# Fitting an antibody to a mycobacterial hydrolase

An arginine at the end of a helix, just before a short glycine-rich loop, is the landmark of this site on an alpha/beta hydrolase from Mycobacteriaceae. The binder is an antibody Fv. Every structure and binding outcome here is predicted, and nothing has been measured.

Target: VPCLPRLGASSHAEELGVDAGRLAVVGDSAGGSLAAGVALAARDRGGPAICAQVLLYPGLDRDMSAPSITLLADAPMLSRDDIEYLHSLADTGTDPYLVPAYATDLSGLPPTIVVTAGCDPIRDWGERYAERLRDTGVQTTCTRYPGMYHGFLMRSEATARARVAIAEVGGLLRAKFDNPLRF

Starting antibody: VH: QVQLVQSGGGLVQPGGSLRVSCAASGFTLSDYAMDWVRQAPGKGFEWVGRSRSEEYGYTTEYAASVRGRFTISRHTSEDLLYLELNTVKTEDTAVYFCARAILSLFGGFLFPGPFDIWGQGTMVTVSS VL: DIQMTQSPSSVSASVGDRVIITCRASQGVYKYLAWYQQKPGRAPRLLIYDASTLQSGVPSRFSGRGSGTEFTLTINSLQPEDFATYYCQQDYLIIPTFGGGTKVEIK

Computed backbone of the complex, before any changes:
């Protein structure tokens, strides 16, 4: 079963933000793809006012030719076979809200934080998406955490690297809420 | 039981103003994005504008042809939606419909879809 | 804005006929396409959304197909109450746009 989308942005925004204009969407794995899809839909179809998106080892694409898919095909926690199985469960067609990499234009999306795990077959999907965002002028932070497996933020309460990643994301979000962009 | 009942409209001279009203019953208006769509006599439909739900701050968007001249507003406690037409032109002559957008759940957020409930329409005639 | 083009602009048909109406978008709208029925002097009625999903209460003789830029509405066995004008509408972008309409008339 795919990971449920993380909706903590709305509940979490009430904890972190002061109004609907300071909402961040956050998601990990399949939830990361859903968070990115929500940002696209909000831009395109009049959804919520989103000021940031946080994509944690996100499943943004279906391109099985990405080098990390081959290099890390047998990675713990998520393998190439797992990805193929997950893809078989849903017909996304060409819908960019279900597969954000299919969007042809990423301009006008909110400032973005991408976290990738170095030992994750879908690592390159997240990093390619971050590069595309930068190419359109979206303020984008992308950090690869070496030695980490897919899902490392949700499954390891004690790792130093997970704590650093959480602190980095939290600090960036706090700074953004305190200092909104004025373009 | 769910319905939109419109009132207002009528004859107005070019450059004038009037207001069209839309009353909701059977559902909570503040939960929905609400749209205005017009149809000139013998013609098809042209979208006029949208007011987002309370959750999204009632923000509005307008078609370029009416931006700066028309205003969408709501009476928050009375389930009323308004369209104020200002500085009207003869090309604004049309039947004006209010419409409720279907709520589509995506990623835990609600997005407006196509229009499942329409008011009966209000004729606005702009003539000198 | 996304331009929506319907064909034909009118069709004359008899009760029992199969009627096919085509809608083309000037750019891809994926599945975000709706069909409406309007009778003279009345508000439109939603028939189909998401290209192929029947709205509750709409008879099964209506069906929709398509994705991307080309869509069809089919009325499989035309009934007397189906003589009306039909409109497509994309709801992919914030600004929805409508086709010019197809009038279905008694032959």
């Amino acid at each position: 079963v795919p990971c449920l989308p993380r909706l903590g942005a709305s509940s979490h925004a009430e904890e972190l933000g002061v109004d609907a204009g300071r909402l961040a969407v956050v998601g990990d794995s399949a939830g990361g793809s859903l968070a990115a899809g929500v940002a696209l839909a909000a831009r395109d179809r009049g959804g919520p006012a989103i000021c940031a998106q946080v994509l944690l080892y996100p499943g943004l694409d279906r391109d099985m030719s990405a080098p990390s898919i081959t290099l890390l095909a047998d990675a713990p926690m998520l393998s190439r076979d797992d990805i193929e199985y997950l893809h078989s469960l849903a017909d996304t067609g060409t819908d960019p809200y279900l597969v954000p990499a299919y969007a042809t234009d990423l301009s006008g999306l909110p400032p973005t934080i991408v976290v990738t795990a170095g030992c994750d077959p879908i690592r390159d999907w997240g990093e390619r998406y971050a590069e595309r965002l930068r190419d359109t002028g979206v303020q984008t932070t992308c950090t690869r955490y070496p030695g980490m497996y897919h899902g490392f933020l949700m499954r390891s309460e004690a790792t130093a690297r997970a704590r650093v990643a959480i602190a980095e994301v939290g600090g960036l979000l706090r700074a953004k809420f305190d200092n909104p962009l004025r373009f | 039981q769910v319905q939109l009942v419109q009132s207002g409209g009528g004859l107005v001279q070019p450059g004038g103003s009037l207001r069209v009203s839309c009353a909701a019953s059977g559902f909570t208006l503040s939960d929905y994005a609400m749209d205005w769509v017009r149809q000139a006599p013998g013609k098809g439909f042209e979208w006029v504008g949208r007011s987002r739900s309370e959750e999204y701050g009632y923000t509005t968007e307008y078609a370029a042809s009416v931006r700066g001249r028309f205003t969408i507003s709501r009476h928050t406690s009375e389930d009323l939606l308004y369209l104020e037409l200002n500085t009207v032109k003869t090309e604004d002559t049309a039947v004006y419909f209010c419409a409720r957008a279907i709520l589509s759940l995506f990623g835990g957020f609600l997005f407006p879809g196509p229009f499942d409930i329409w008011g009966q329409g209000t004729m606005v005639t702009v003539s000198s | 804005d996304i331009q929506m083009t319907q064909s034909p602009s009118s069709v004359s048909a008899s009760v029992g006929d199969r009627v096919i109406i085509t809608c083309r978008a000037s750019q891809g709208v994926y599945k975000y396409l709706a069909w409406y029925q309007q009778k003279p002097g009345r508000a439109p009625r939603l028939l189909i959304y998401d290209a192929s999903t029947l709205q509750s209460g709409v008879p099964s003789r209506f069906s929709g197909r398509g994705s991307g830029t080309e869509f069809t509405l089919t009325i499989n066995s035309l009934q007397p109450e189906d003589f009306a004008t039909y409109y497509c509408q994309q709801d992919y972008l914030i600004i929805p746009t409508f086709g010019g309409g197809t009038k279905v008339e008694i032959k």

Numbering runs sequentially along each chain and follows no antibody scheme. That arginine, target Arg45, forms a salt bridge with light-chain Asp91, while heavy-chain Phe106, Phe109 and Phe111 of CDR-H3 cover a nonpolar patch nearby. Each candidate is made from the best design so far, called the parent, and compared with it.

## 1. Light-chain Y30T

Problem: What does light-chain Y30T do in CDR-L1?

Solution: Predicted affinity is far lower, and the parent stays. Light-chain Tyr30 rests against target Pro96, whereas the threonine candidate has no reliable pose. A short, polar side chain probably cannot cover the proline ring.

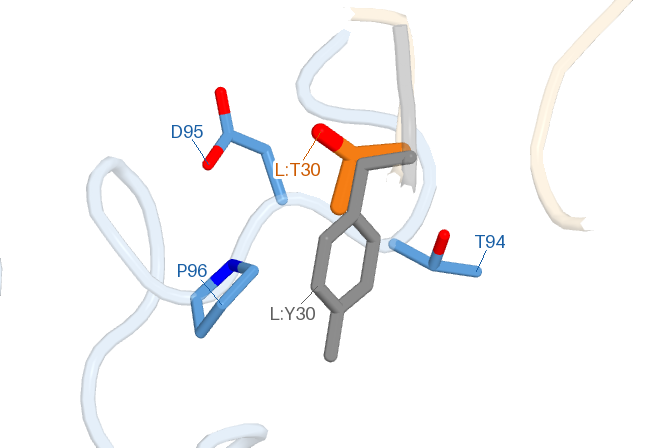
Light-chain Y30T near target Thr94, Asp95 and Pro96, with the old side chain gray, the new one orange and the target's residues blue. Each close-up shows one of several predicted models, with close polar atoms joined by dashes; the description keeps to bonds found in a majority of the models.

## 2. Heavy-chain G107E, light-chain I94R

Problem: How does the complex respond to heavy-chain G107E in CDR-H3 with light-chain I94R in CDR-L3?

Solution: The pair is predicted to destabilize it severely and is dropped. In the parent, heavy-chain Gly107 grazes target Leu34 and Val38. Light-chain Ile94 lies against target Asp44, Arg45 and Gly46, sharing a backbone hydrogen bond with Asp44. The candidate finds no dependable pose. Either a carboxylate beside nonpolar residues or a positive charge beside target Arg45 could be responsible.

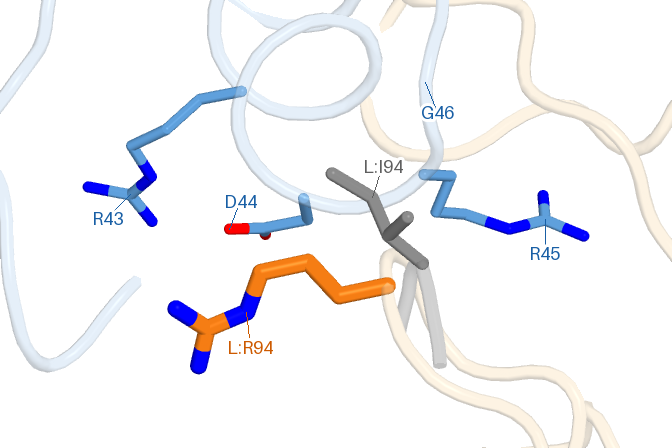
Light-chain I94R, laid onto the parent's pose, beside target Arg43, Asp44, Arg45 and Gly46.

## 3. Heavy-chain F111L, light-chain L93V

Problem: What follows from two smaller nonpolar side chains, heavy-chain F111L and light-chain L93V?

Solution: The modelled interaction gets much weaker, so neither is kept. Heavy-chain Phe111 spans target Ala41, Ala42, Gly47 and Pro48, and light-chain Leu93 touches target Asp44. With both shortened, no convincing pose emerges. Size and shape may matter as much as hydrophobicity here.

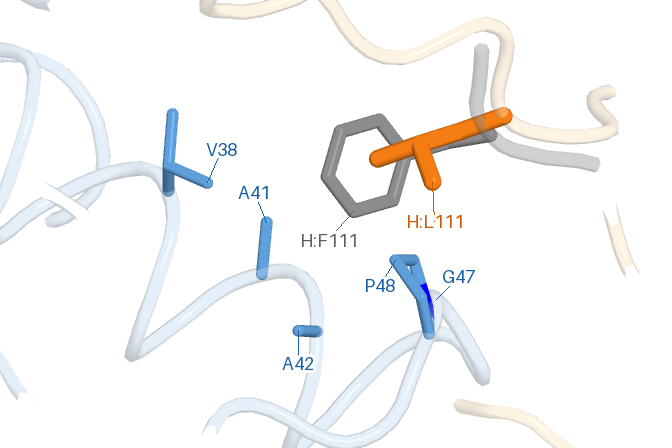
Heavy-chain F111L among target Val38, Ala41, Ala42, Gly47 and Pro48.

## 4. Heavy-chain A33F, R52T

Problem: What happens with heavy-chain A33F in CDR-H1 and R52T in CDR-H2?

Solution: Predicted affinity is far higher, and this candidate becomes the parent. Heavy-chain Arg52 gives up its hydrogen bonds to the backbone of target Gly46 and Gly47, and threonine makes no lasting contact. Heavy-chain Phe33 reaches target Gly47, which alanine did not. Nearby, heavy-chain Phe111 trades target Gly47 for Gly46, and the backbone of heavy-chain Pro112 gains a hydrogen bond to target Arg45.

Glycine leaves the backbone exposed, so a flat ring may suit this loop better than a flexible arginine. Still, neither substitution can be credited alone.

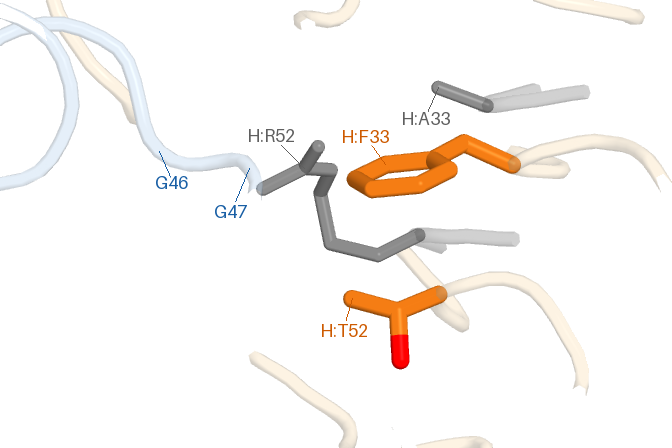
Heavy-chain A33F and R52T beside target Gly46 and Gly47.

## 5. Light-chain Y30L

Problem: How does light-chain Y30L fare in CDR-L1?

Solution: The modelled interaction gets stronger, and the substitution is carried forward. Leucine keeps tyrosine's contact with target Pro96 and adds Tyr97, although light-chain Tyr92 lets go of target Arg45 and Tyr97. Leucine plausibly offers more nonpolar reach than threonine and a closer fit than tyrosine.

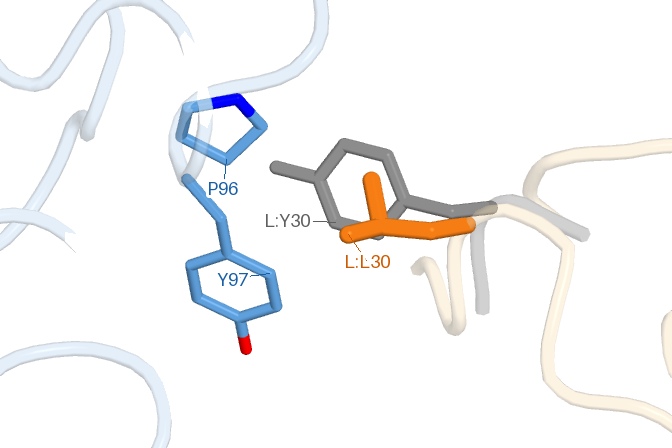
Light-chain Y30L next to target Pro96 and Tyr97.

## 6. Heavy-chain F33S, Y56W

Problem: What is the effect of heavy-chain F33S with Y56W in CDR-H2?

Solution: The combination is computed to be highly unfavorable, and the parent stands. Serine loses phenylalanine's contact with target Gly47. Tryptophan touches target Leu23 and Pro48, where tyrosine touched Gly47 and Pro48. Heavy-chain Phe111 slips from target Gly46 and Pro48 onto Gly47, and the bond from heavy-chain Pro112 to target Arg45 disappears. Together the changes seem to unsettle the fit around the glycine loop.

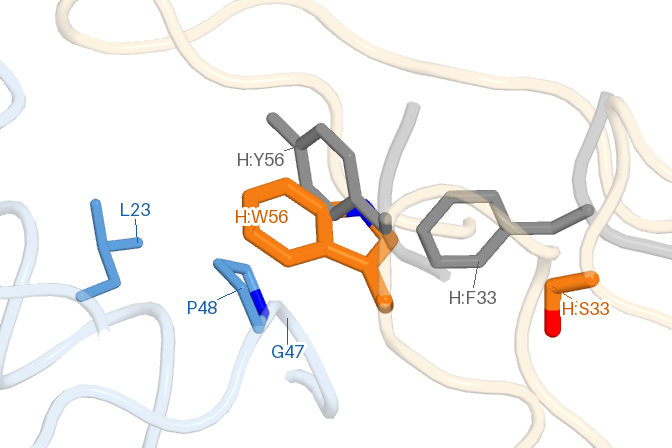
Heavy-chain F33S and Y56W with target Leu23, Gly47 and Pro48.

## 7. Heavy-chain Y56N, light-chain V29I

Problem: What comes of heavy-chain Y56N with light-chain V29I in CDR-L1?

Solution: Predicted affinity is essentially unchanged, so the parent is retained. Asparagine replaces tyrosine's packing against target Gly47 and Pro48 with a hydrogen bond to the Gly47 backbone, possibly an even trade. Light-chain residue 29 has no lasting target contact in either form.

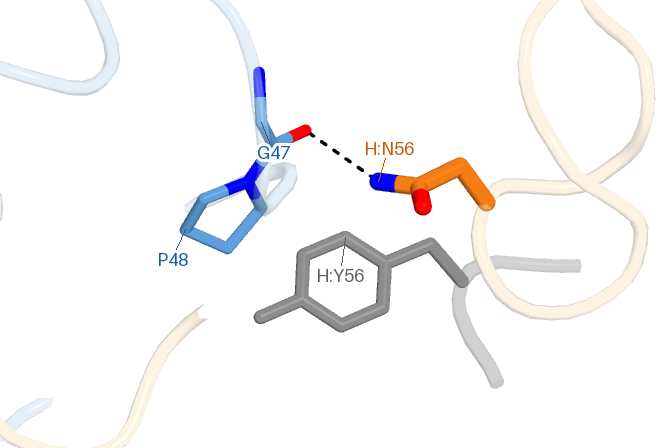
Heavy-chain Y56N beside target Gly47 and Pro48.

## 8. Heavy-chain Y56N, light-chain P96L

Problem: What if heavy-chain Y56N comes with light-chain P96L in CDR-L3?

Solution: This pair is predicted to stabilize the complex, giving a new parent. Asparagine now only brushes target Gly47 and Pro48, and light-chain residue 96 makes no stable target contact before or after. The contacts do not explain the gain. Comparison with candidate 7 hints at an indirect effect of the leucine, but it is never tested alone.

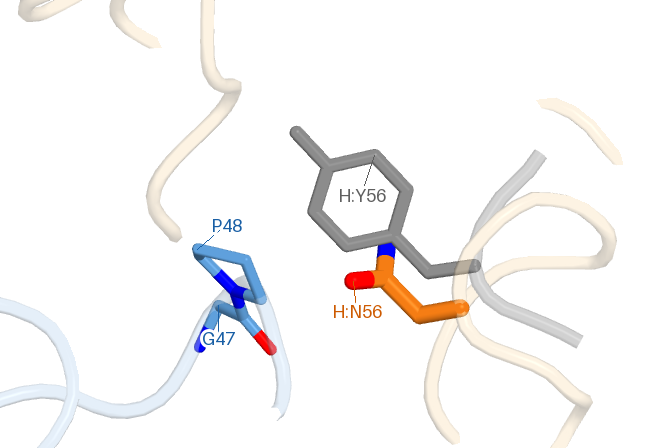
Heavy-chain Y56N near target Gly47 and Pro48.

## 9. Heavy-chain F33A, light-chain L30Y

Problem: What do heavy-chain F33A and light-chain L30Y, both returns to starting residues, do?

Solution: The modelled interaction gets far weaker, and both are discarded. Alanine loses target Gly47, while tyrosine touches target Thr94 and Pro96 but misses Tyr97. Heavy-chain Arg50 gains a hydrogen bond to the backbone of target Arg45, and heavy-chain Asn56 settles against target Gly47 and Pro48, evidently without compensating. The result agrees with candidates 4 to 6, though each reversal's share is unknown.

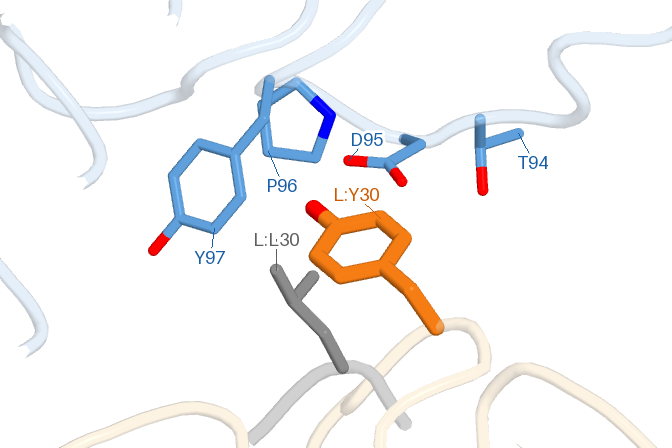
Light-chain L30Y beside target Thr94, Asp95, Pro96 and Tyr97.

## 10. Heavy-chain F106I, L110P

Problem: How do heavy-chain F106I and L110P affect the design from within CDR-H3?

Solution: Predicted affinity is lower, and the parent remains. Phenylalanine covers target Leu34, Gly37, Val38 and Tyr97, whereas isoleucine reaches only Ala41 and Tyr97. Heavy-chain residue 110 skims target Gly47 and Pro48 either way. Lost coverage of the helix is a likely cause, though proline could also strain the loop.

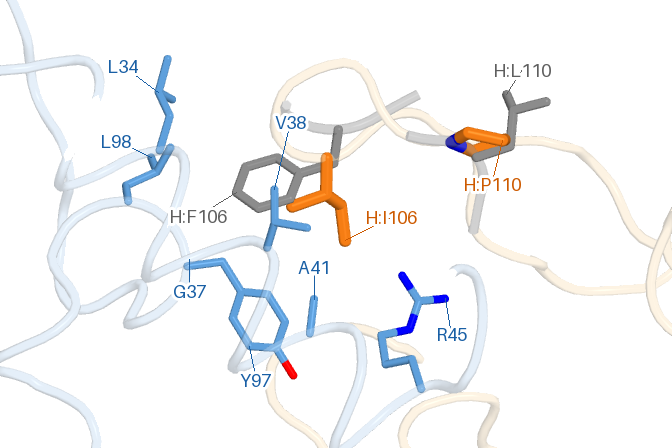
Heavy-chain F106I and L110P with target Leu34, Gly37, Val38, Ala41, Arg45, Tyr97 and Leu98.

## 11. Heavy-chain P112W, light-chain Y92D

Problem: What results from heavy-chain P112W in CDR-H3 and light-chain Y92D in CDR-L3?

Solution: They are computed to be strongly unfavorable and are not adopted. In the parent, the backbone of heavy-chain Pro112 bonds to target Arg45, and light-chain Tyr92 lies against target Asp44. The candidate has no trustworthy pose. Tryptophan may crowd or reshape the loop, and aspartate may repel target Asp44.

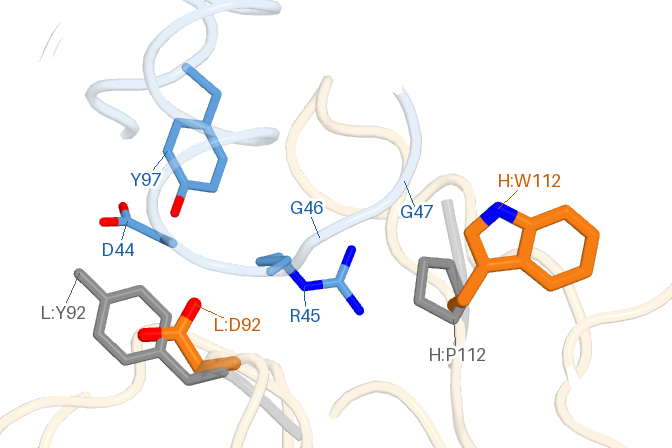
Heavy-chain P112W and light-chain Y92D, laid onto the parent's pose, with target Asp44, Arg45, Gly46, Gly47 and Tyr97.

## 12. Heavy-chain F109R, L110A

Problem: What happens when CDR-H3 carries heavy-chain F109R and L110A?

Solution: The complex is predicted to be greatly destabilized, so the parent is kept. Heavy-chain Phe109 sits against target Val25, Val38 and Pro48, but neither new residue holds a target contact. The pose shifts: heavy-chain Phe106 leaves target Leu34, heavy-chain Phe111 leaves target Pro48, and the bond from heavy-chain Pro112 to target Arg45 breaks. Arginine's charge is probably a poor match for this nonpolar patch.

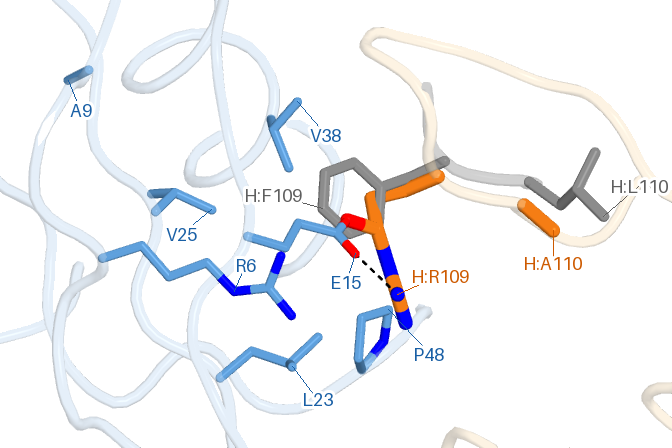
Heavy-chain F109R and L110A with target Arg6, Ala9, Glu15, Leu23, Val25, Val38 and Pro48.

## 13. Heavy-chain G107D, P112N

Problem: How does CDR-H3 respond to heavy-chain G107D and P112N?

Solution: Predicted affinity is much lower, and the pair is set aside. No reliable pose remains to show glycine's former spot by target Leu34 and Val38 occupied, or the backbone bond to target Arg45 preserved. As in candidate 2, an acid may be unwelcome at heavy-chain position 107. Losing glycine and proline could also alter the loop's shape.

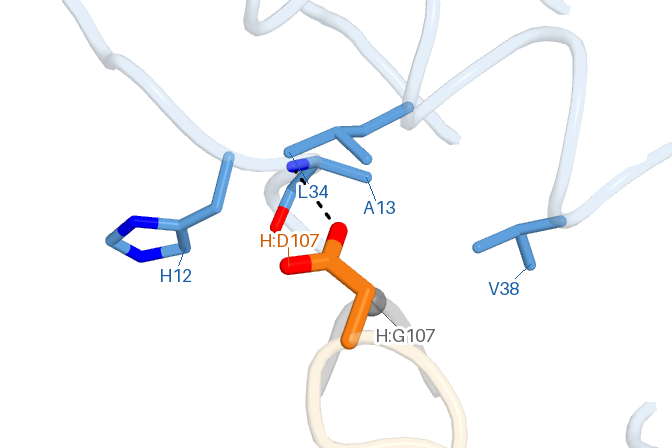
Heavy-chain G107D near target His12, Ala13, Leu34 and Val38.

## 14. Heavy-chain F106I, G108E

Problem: What does heavy-chain F106I do alongside G108E in CDR-H3?

Solution: The modelled interaction gets much weaker, leaving the parent in place. Isoleucine retains only target Val38, losing Leu34, Gly37 and Tyr97. Heavy-chain residue 108 makes no lasting contact as glycine or glutamate. The drop exceeds that of candidate 10, perhaps because glutamate disturbs a turn that relies on glycine.

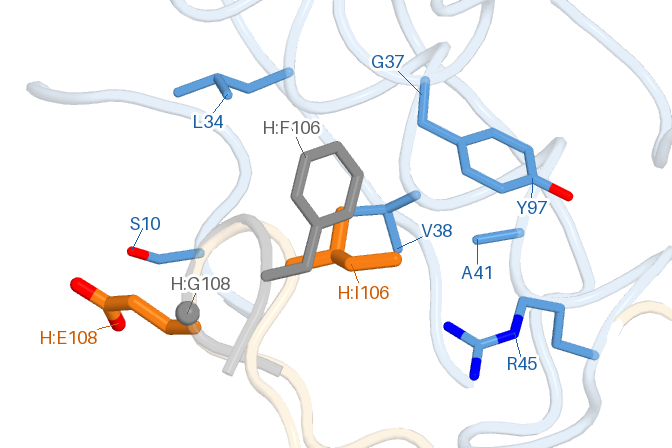
Heavy-chain F106I and G108E with target Ser10, Leu34, Gly37, Val38, Ala41, Arg45 and Tyr97.

## The resulting design

Candidate 8 is the best overall, with a confidently modelled interface and far higher predicted affinity than the start. It carries heavy-chain A33F, R52T and Y56N, and light-chain Y30L and P96L.

Final antibody: VH: QVQLVQSGGGLVQPGGSLRVSCAASGFTLSDYFMDWVRQAPGKGFEWVGRSTSEENGYTTEYAASVRGRFTISRHTSEDLLYLELNTVKTEDTAVYFCARAILSLFGGFLFPGPFDIWGQGTMVTVSS VL: DIQMTQSPSSVSASVGDRVIITCRASQGVLKYLAWYQQKPGRAPRLLIYDASTLQSGVPSRFSGRGSGTEFTLTINSLQPEDFATYYCQQDYLIILTFGGGTKVEIK

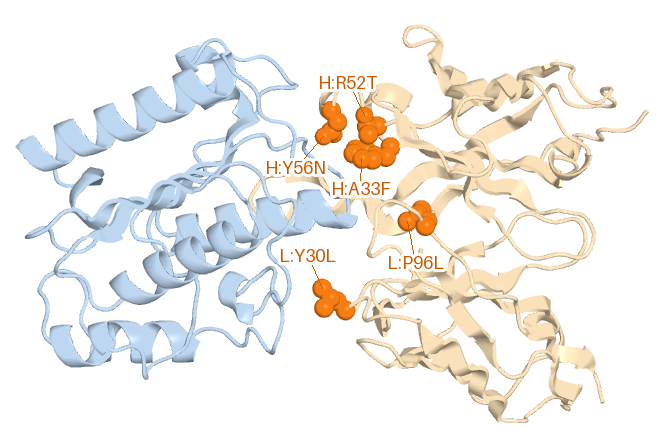
The final complex, with the target pale blue, the antibody pale orange and the side chains that differ from the start as orange spheres.

## What this target wants

The predictions favor aromatic rings at heavy-chain positions 106, 109 and 111, over the nonpolar surface around target Val38 and Pro48. They also favor heavy-chain Phe33 against target Gly47, in combination with heavy-chain Thr52. The clearest single preference is for leucine at light-chain position 30, against target Pro96 and Tyr97. Heavy-chain Asn56 and light-chain Leu96 are favored as a pair, for unclear reasons.

In the best model, target Arg45 is held by the light-chain Asp91 salt bridge, light-chain Tyr32 and the heavy-chain Pro112 backbone. Light-chain Tyr92, Leu93 and Ile94 line target Asp44.

The predictions disfavor shrinking the heavy-chain phenylalanines, placing threonine at light-chain position 30, replacing heavy-chain Pro112, and adding charge at heavy-chain positions 107 to 109 or light-chain positions 92 and 94. Most of these warnings come from paired substitutions, so they are firmer for the combinations than for any single residue.